User: How does this starting minibinder sit on its target, a cyclophilin-like domain-containing protein from Pediococcus?

Target: MKITFNESAYLLEPEKNHTAAAIQKKFPQTLTLQRRGDIEYYAKLAFQPVTVGVTTTAQIHAGGLYYYEDWNVLSFQLQGADITPFKMIYLGELESTFVRLLRDAQSELTVKLSND

Starting design: NSAEEELLYLIMFARSVKNPKNIKEFVKEAEEFLSKHSIKSLSKDSKKAYNIVKGYAKEFKKKLKKKKKQ

Folding the sequences together gives this model.
Amino acid sequence: MKITFNESAYLLEPEKNHTAAAIQKKFPQTLTLQRRGDIEYYAKLAFQPVTVGVTTTAQIHAGGLYYYEDWNVLSFQLQGADITPFKMIYLGELESTFVRLLRDAQSELTVKLSND
Amino acid sequence: NSAEEELLYLIMFARSVKNPKNIKEFVKEAEEFLSKHSIKSLSKDSKKAYNIVKGYAKEFKKKLKKKKKQ
Repeated sequence: MKITFNESAYLLEPEKNHTAAAIQKKFPQTLTLQRRGDIEYYAKLAFQPVTVGVTTTAQIHAGGLYYYEDWNVLSFQLQGADITPFKMIYLGELESTFVRLLRDAQSELTVKLSND
Repeated sequence: NSAEEELLYLIMFARSVKNPKNIKEFVKEAEEFLSKHSIKSLSKDSKKAYNIVKGYAKEFKKKLKKKKKQ
């Protein structure tokens, strides 16, 4: 999986689960990410990936890419937290160089997600 | 669903906050949320989250008051 931001590419090895696979089937996708404080960037998907039987977690770490089913969003996490009682699906690890760029980036930005 | 979205964010904020400036900002945002939303209309999980956020706001507000009196 490739994330393109400002003409640069960053790689992510997708988690082997049905949700990650379903999302990849819809690539390429151009997403407008919205920032919430120093916590995350998120974007709503235009489709709803399958989640049945996929492992969830309430333990979020900085640098993780997650799917939150209740809102159908991808979350690019800048901080870690225990989000109990809520849960998300881990999709993979963002490159540390990309996370560092996101920490100083503007409130709204565009990324392209693609298979590569 | 906007209440659940805000509760998720506030929980992440409360549990990641590490410095006094961010503690003050959390209390402000949390109290604003609590004043605008009723717990009665929330789902079971969102009611739990509401009470968690309320607890953090109360705890952090006490810490800010103790700091001012020193």

Model: All structures and binding changes here are computed, not measured. The binder's first helix lays Leu7, Leu8, Ile11 and Met12 across a hydrophobic patch that includes target Ile83 and Phe86. Around them, binder Glu4 hydrogen-bonds to target Tyr68, binder Glu5 and Glu6 pair with target Arg36, and binder Arg15 pairs with target Asp82. The third helix rests on target Pro85.

User: With that as the parent sequence, what does Leu8 to Ile do?

Model: Predicted binding is far weaker. Leucine nestles against target Tyr68, Ile83 and Phe86, while the variant has no reliable placement. Branching next to the backbone may fit this helical site poorly.

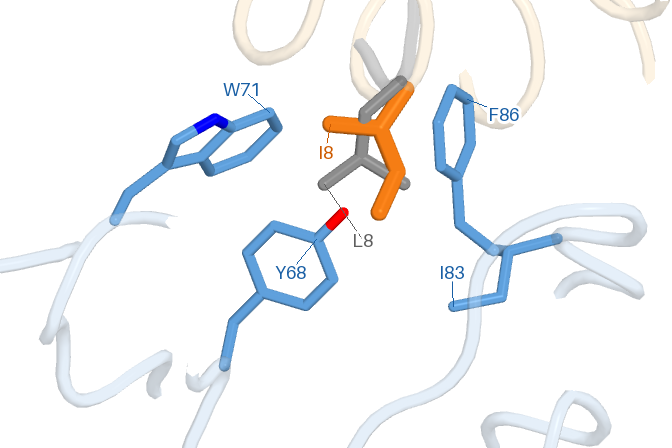
Leu8 to Ile, with the old side chain gray, the new one orange, and target Tyr68, Ile83 and Phe86 blue. These views use one predicted model apiece and draw its polar contacts as dashes; the text follows the consensus of the predictions, so the two can differ.

User: And Glu4 to Met?

Model: It scores far below the parent sequence, with an uncertain pose. Methionine cannot replace glutamate's hydrogen bond to target Tyr68, and its long nonpolar chain may be awkward beside target Asp70.

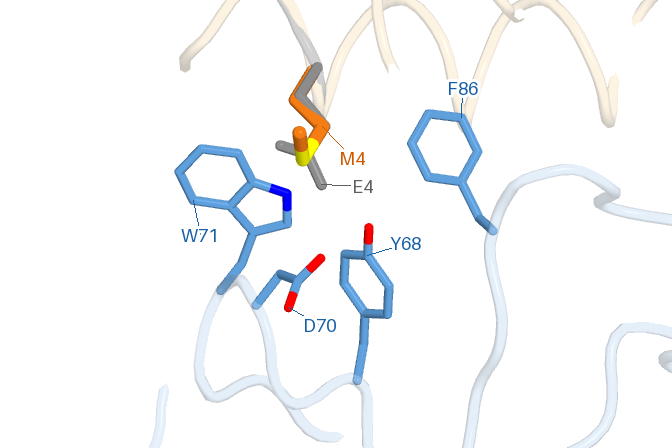
Glu4 to Met beside target Tyr68, Asp70 and Phe86.

User: What about Arg15 to Lys?

Model: This is expected to be a much weaker binder, and it docks unconvincingly. Arginine supplements its salt bridge with hydrogen bonds to the backbone of target Asp82 and Thr84. Lysine keeps the charge but probably cannot span that network.

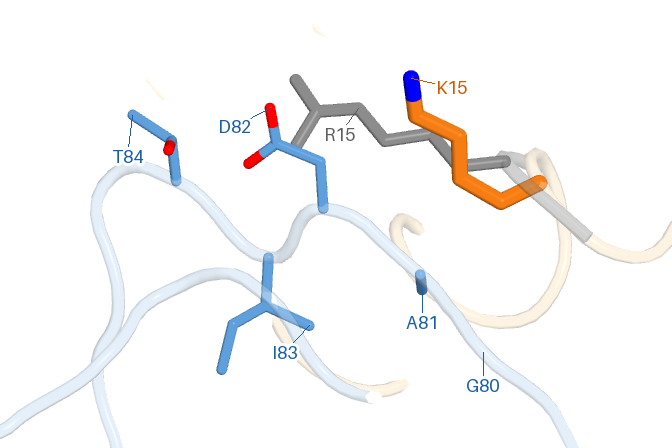
Arg15 to Lys near target Asp82 and Thr84.

User: Glu4 to Asp with Ser16 to Gln?

Model: The pair scores far lower, without a dependable pose. Aspartate may fall short of target Tyr68, while glutamine adds bulk where serine grazes target Ile39, Gln79 and Gly80. Either could be responsible.

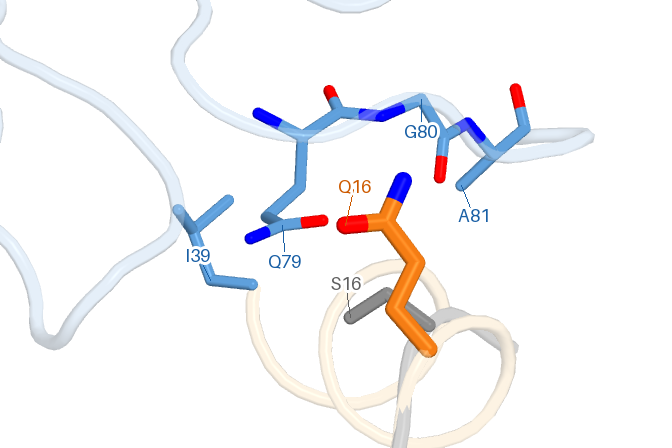
Ser16 to Gln, overlaid on the parent's pose, near target Ile39, Gln79 and Gly80.

User: Leu8 to Ala with Ile52 to Gln?

Model: Predicted binding is about unchanged, and the parent sequence stays. Ala8 keeps target Phe86 but trades Tyr68 and Ile83 for Trp71, while third-helix position 52 remains peripheral. Binder Glu4 loses its contacts, including an unfavorable approach to target Asp70, and binder Met12 gains target Gln77. These shifts may cancel.

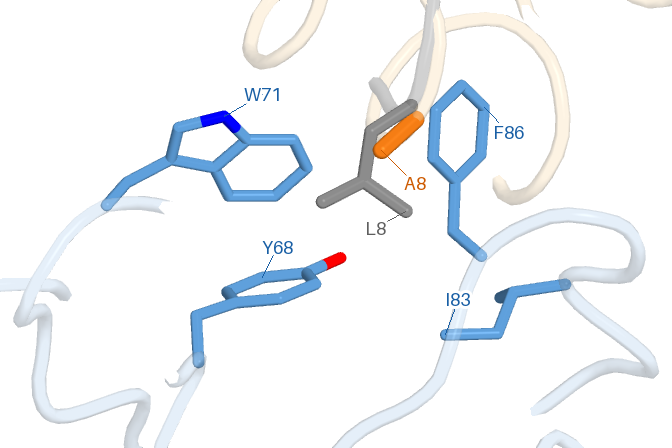
Leu8 to Ala among target Tyr68, Trp71, Ile83 and Phe86.

User: How does Ser16 to Val fare?

Model: It scores below the parent sequence. Valine skims much the same target surface as serine, and binder Ser2 gains contact with target Trp71, so the contacts leave the drop unexplained.

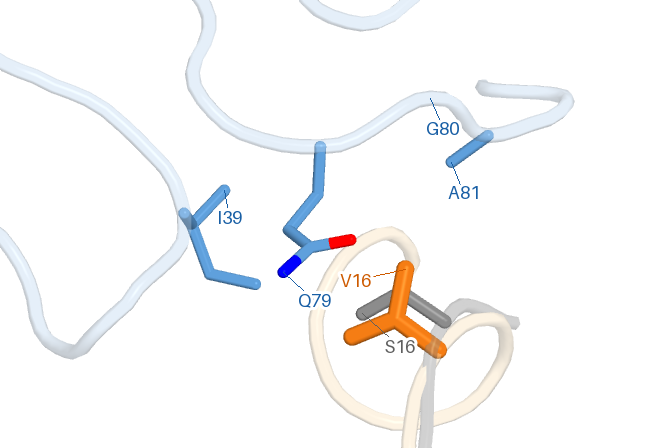
Ser16 to Val near target Ile39, Gln79, Gly80 and Ala81.

User: And Leu8 to Glu?

Model: Predicted binding is much weaker, and no clear pose emerges. Burying a charge where leucine meets target Tyr68, Ile83 and Phe86 is probably costly.

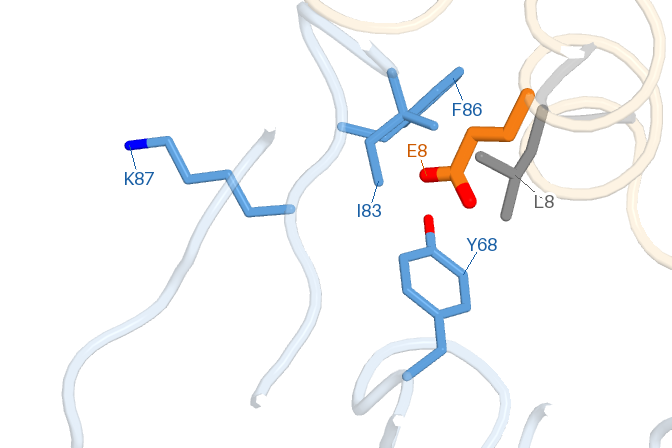
Leu8 to Glu, overlaid on the parent's pose, against target Tyr68, Ile83 and Phe86.

User: Glu4 to Leu with Asp45 to Glu?

Model: This step scores far lower and leaves the placement uncertain. Leucine cannot hydrogen-bond to target Tyr68, and glutamate lengthens a third-helix side chain resting on target Pro85. Their effects cannot be separated.

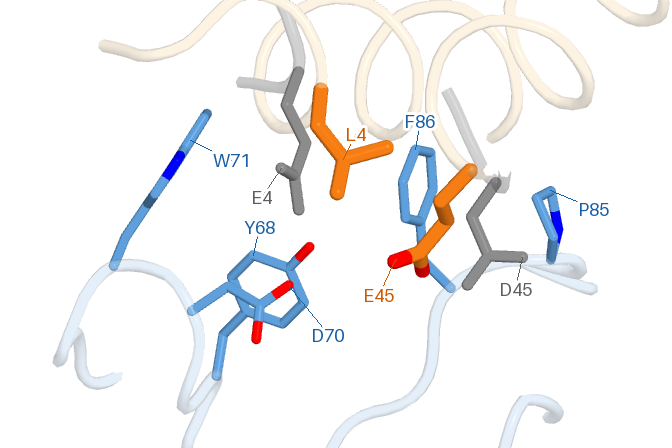
Glu4 to Leu and Asp45 to Glu, overlaid on the parent's pose, near target Tyr68 and Pro85.

User: What does Glu5 to Tyr do?

Model: Predicted binding is far stronger, and this becomes the parent sequence. Glutamate offers a salt bridge to target Arg36 and contact with Trp71. Tyrosine instead lies against target Arg36, Tyr42, Tyr68, Trp71 and Val73, hydrogen-bonds to Glu40, and makes a backbone hydrogen bond with Arg36. Filling this aromatic pocket apparently outweighs losing both the salt bridge and binder Leu8's contact with target Ile83.

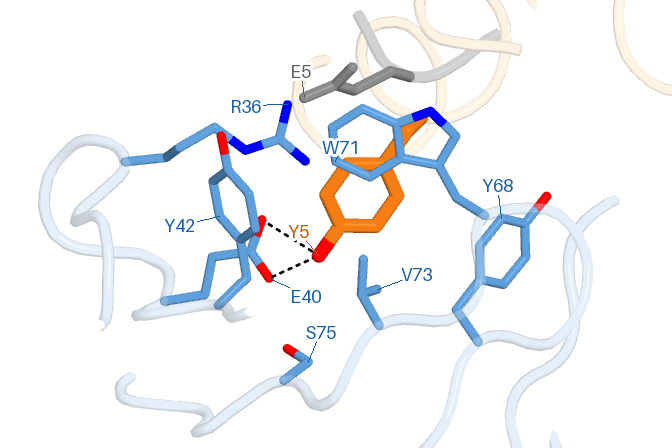
Glu5 to Tyr among target Arg36, Glu40, Tyr42, Tyr68, Trp71 and Val73.

User: Tyr5 to Phe with Leu7 to Arg?

Model: The variant scores far below the new parent sequence and cannot be placed reliably. Phenylalanine lacks the hydroxyl for bonding to target Glu40, and arginine brings charge where leucine touches target Phe86. Either may hurt.

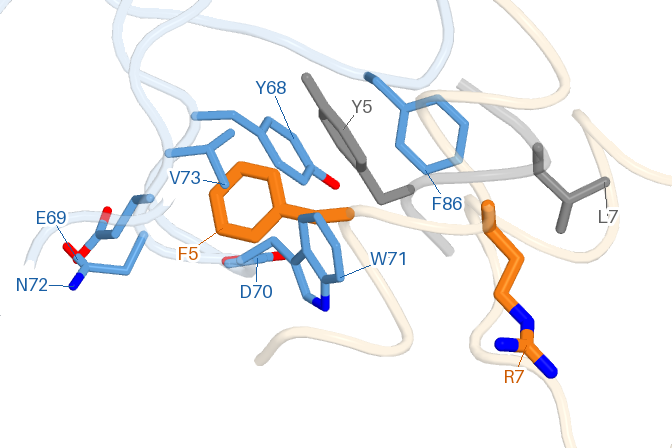
Tyr5 to Phe and Leu7 to Arg, overlaid on the parent's pose, near target Tyr68, Trp71 and Phe86.

User: Asn1 to Ser with Glu4 to Ala?

Model: This is expected to be a stronger binder, and both mutations join the parent sequence. Asn1 only brushes target Trp71, whereas Ser1 makes a backbone hydrogen bond with target Asp70. Ala4 keeps target Phe86 and gives up the bond to Tyr68, but removes a negative charge near Asp70. Binder Tyr5, Leu8 and Met12 also gain packing. Relieved repulsion may help, though neither mutation is tested alone.

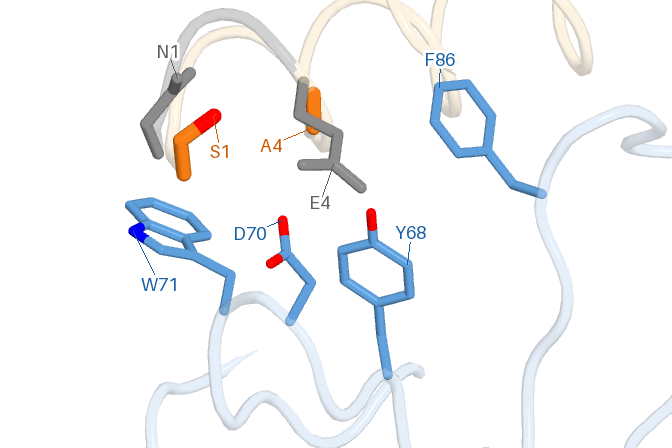
Asn1 to Ser and Glu4 to Ala near target Asp70, Trp71 and Phe86.

User: Phe13 to Tyr with Asp45 to Tyr?

Model: Predicted binding is weaker. Either ring at binder position 13 hardly reaches target Ile39, while Tyr45 loses most of aspartate's contact with target Pro85, which may contribute.

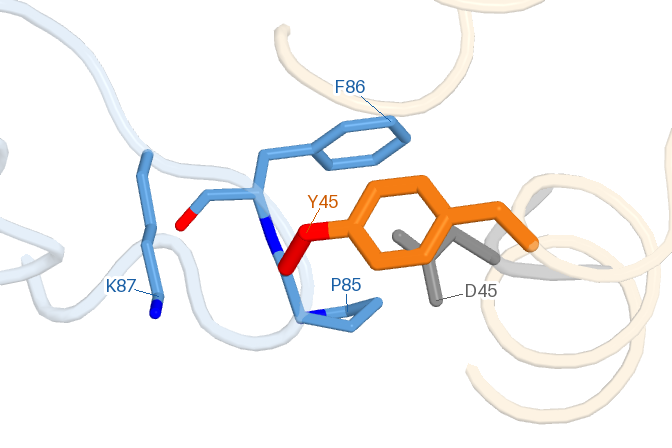
Asp45 to Tyr near target Pro85, Phe86 and Lys87.

User: Ile11 to Asn with Asp45 to Trp?

Model: Together they score far lower, with no trustworthy pose. Polar asparagine probably suits target Ile83 and Phe86 less well than isoleucine, though tryptophan's bulk beside target Pro85 could also matter.

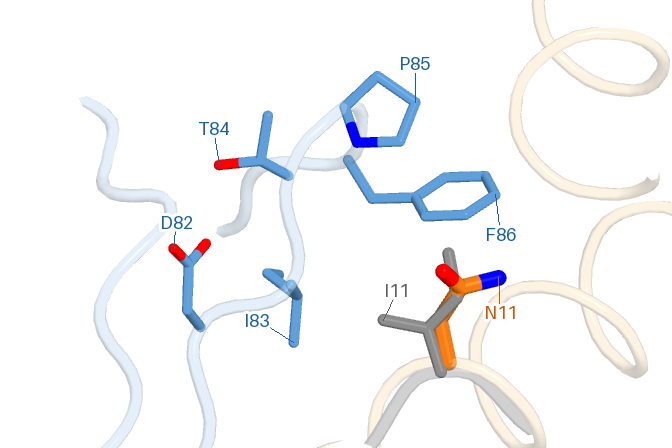
Ile11 to Asn beside target Ile83 and Phe86.

User: And Asp45 to Trp with Lys48 to Phe?

Model: This is expected to be a weaker binder. Trp45 retains contact with target Pro85, and Phe48 meets it more fully than lysine does, so contacts alone do not explain the loss. The milder drop hints that Asn11 contributes in the previous step.

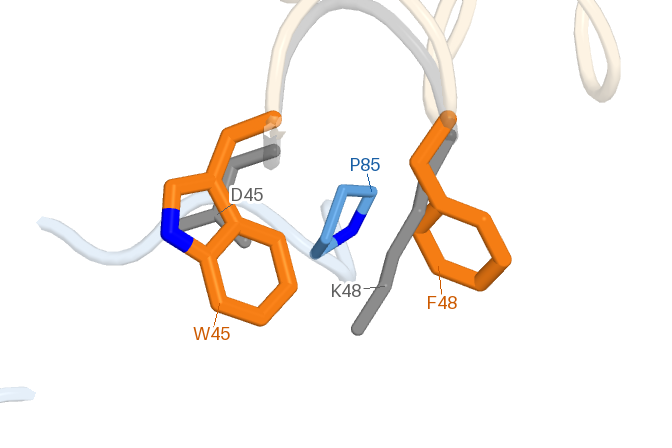
Asp45 to Trp and Lys48 to Phe beside target Pro85.

User: What about Glu6 to Asn?

Model: It scores about level with the parent sequence and is not kept. The salt bridge to target Arg36 becomes a hydrogen bond, and binder Met12 gains target Ile60. A neutral polar partner seems sufficient here.

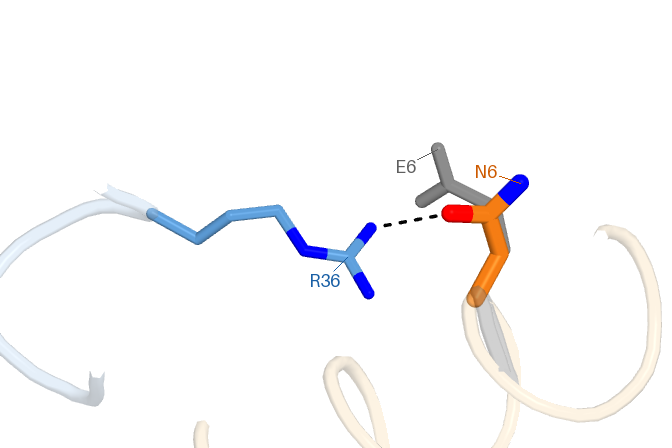
Glu6 to Asn beside target Arg36.

User: Tyr5 to Met with Asn22 to Arg?

Model: Predicted binding is weaker. Methionine occupies tyrosine's pocket but lacks the hydrogen bond to target Glu40. Binder Ser1 also loses target Asp70, and binder Met12 loses target Gln77. Second-helix position 22 scarcely meets target Asp38 either way, making position 5 the likelier cause.

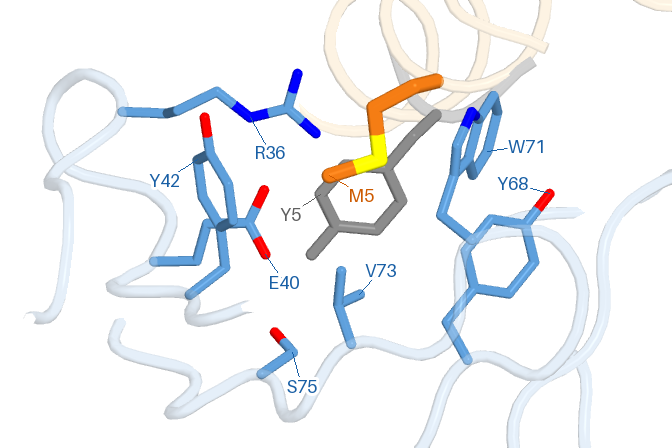
Tyr5 to Met among target Glu40, Tyr42, Tyr68 and Trp71.

User: Tyr5 to Ile with Leu8 to Met?

Model: This step scores far below the parent sequence. Ile5 keeps target Trp71 and Val73 but loses Glu40, Tyr42 and Tyr68, while Met8 preserves leucine's contacts. Binder Ser1 and Met12 suffer the same losses as in the previous step. An underfilled pocket is a plausible cause, though Met8 may contribute.

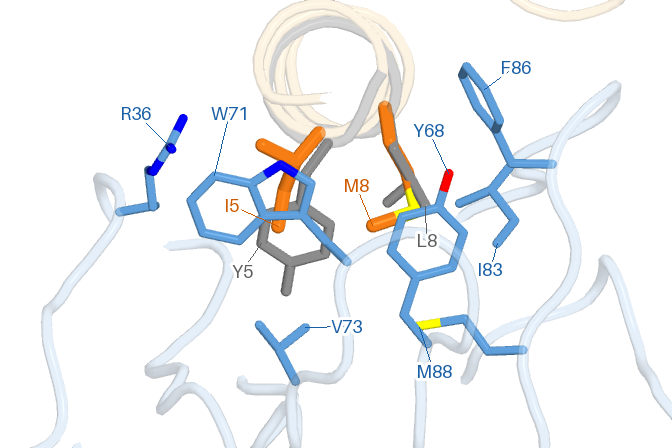
Tyr5 to Ile and Leu8 to Met near target Tyr68, Trp71, Val73 and Phe86.

User: And Ala4 to Leu?

Model: Predicted binding is weaker. Leucine keeps target Phe86 and adds contact with Asp70, but binder Asp45 loses its packing against target Pro85. The extra bulk may shift how the binder sits.

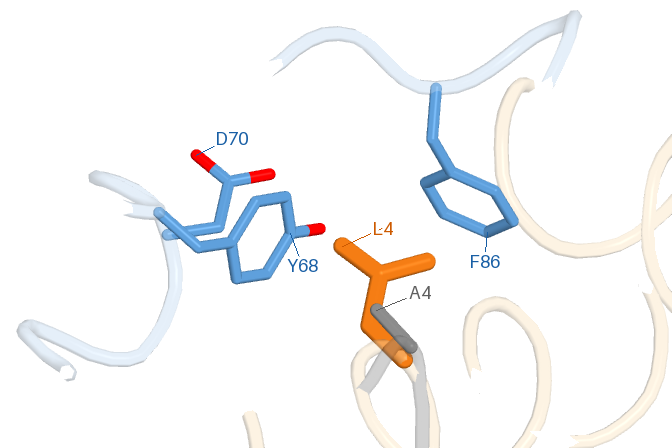
Ala4 to Leu near target Tyr68, Asp70 and Phe86.

User: Which design comes out best, and what does this target want?

Model: The best carries Asn1 to Ser, Glu4 to Ala and Glu5 to Tyr. It scores far above the start, with a confidently predicted interface.

Final design: SSAAYELLYLIMFARSVKNPKNIKEFVKEAEEFLSKHSIKSLSKDSKKAYNIVKGYAKEFKKKLKKKKKQ

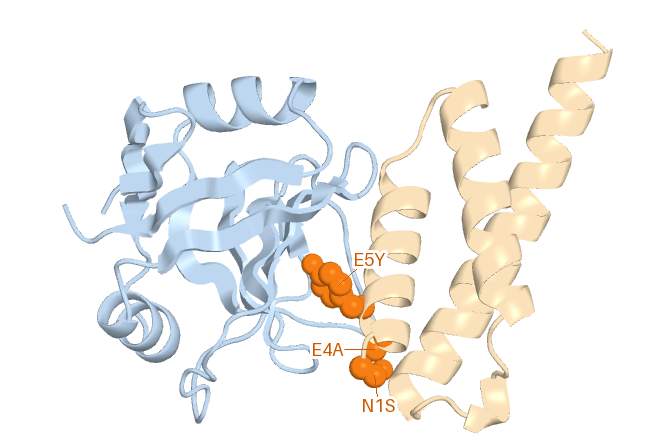
The final complex, with the target pale blue, the binder pale orange and the mutated side chains as orange spheres.

The predictions favor tyrosine at binder position 5, filling the pocket of target Tyr42, Tyr68, Trp71 and Val73 while hydrogen-bonding to Glu40. They also favor small, uncharged Ala4 together with Ser1. Hydrophobic binder residues Leu7, Leu8, Ile11 and Met12 cover the patch around target Ile83 and Phe86, and binder Arg15 holds the target's Asp82 loop. Binder position 6 accepts glutamate or asparagine opposite target Arg36.

On the binder, the predictions argue against isoleucine or glutamate at 8, lysine at 15, valine at 16, and larger nonpolar side chains at 4. Replacing Tyr5, making 7 or 11 polar, and adding aromatic rings at 45 and 48 also look unfavorable, though that evidence comes only from paired mutations.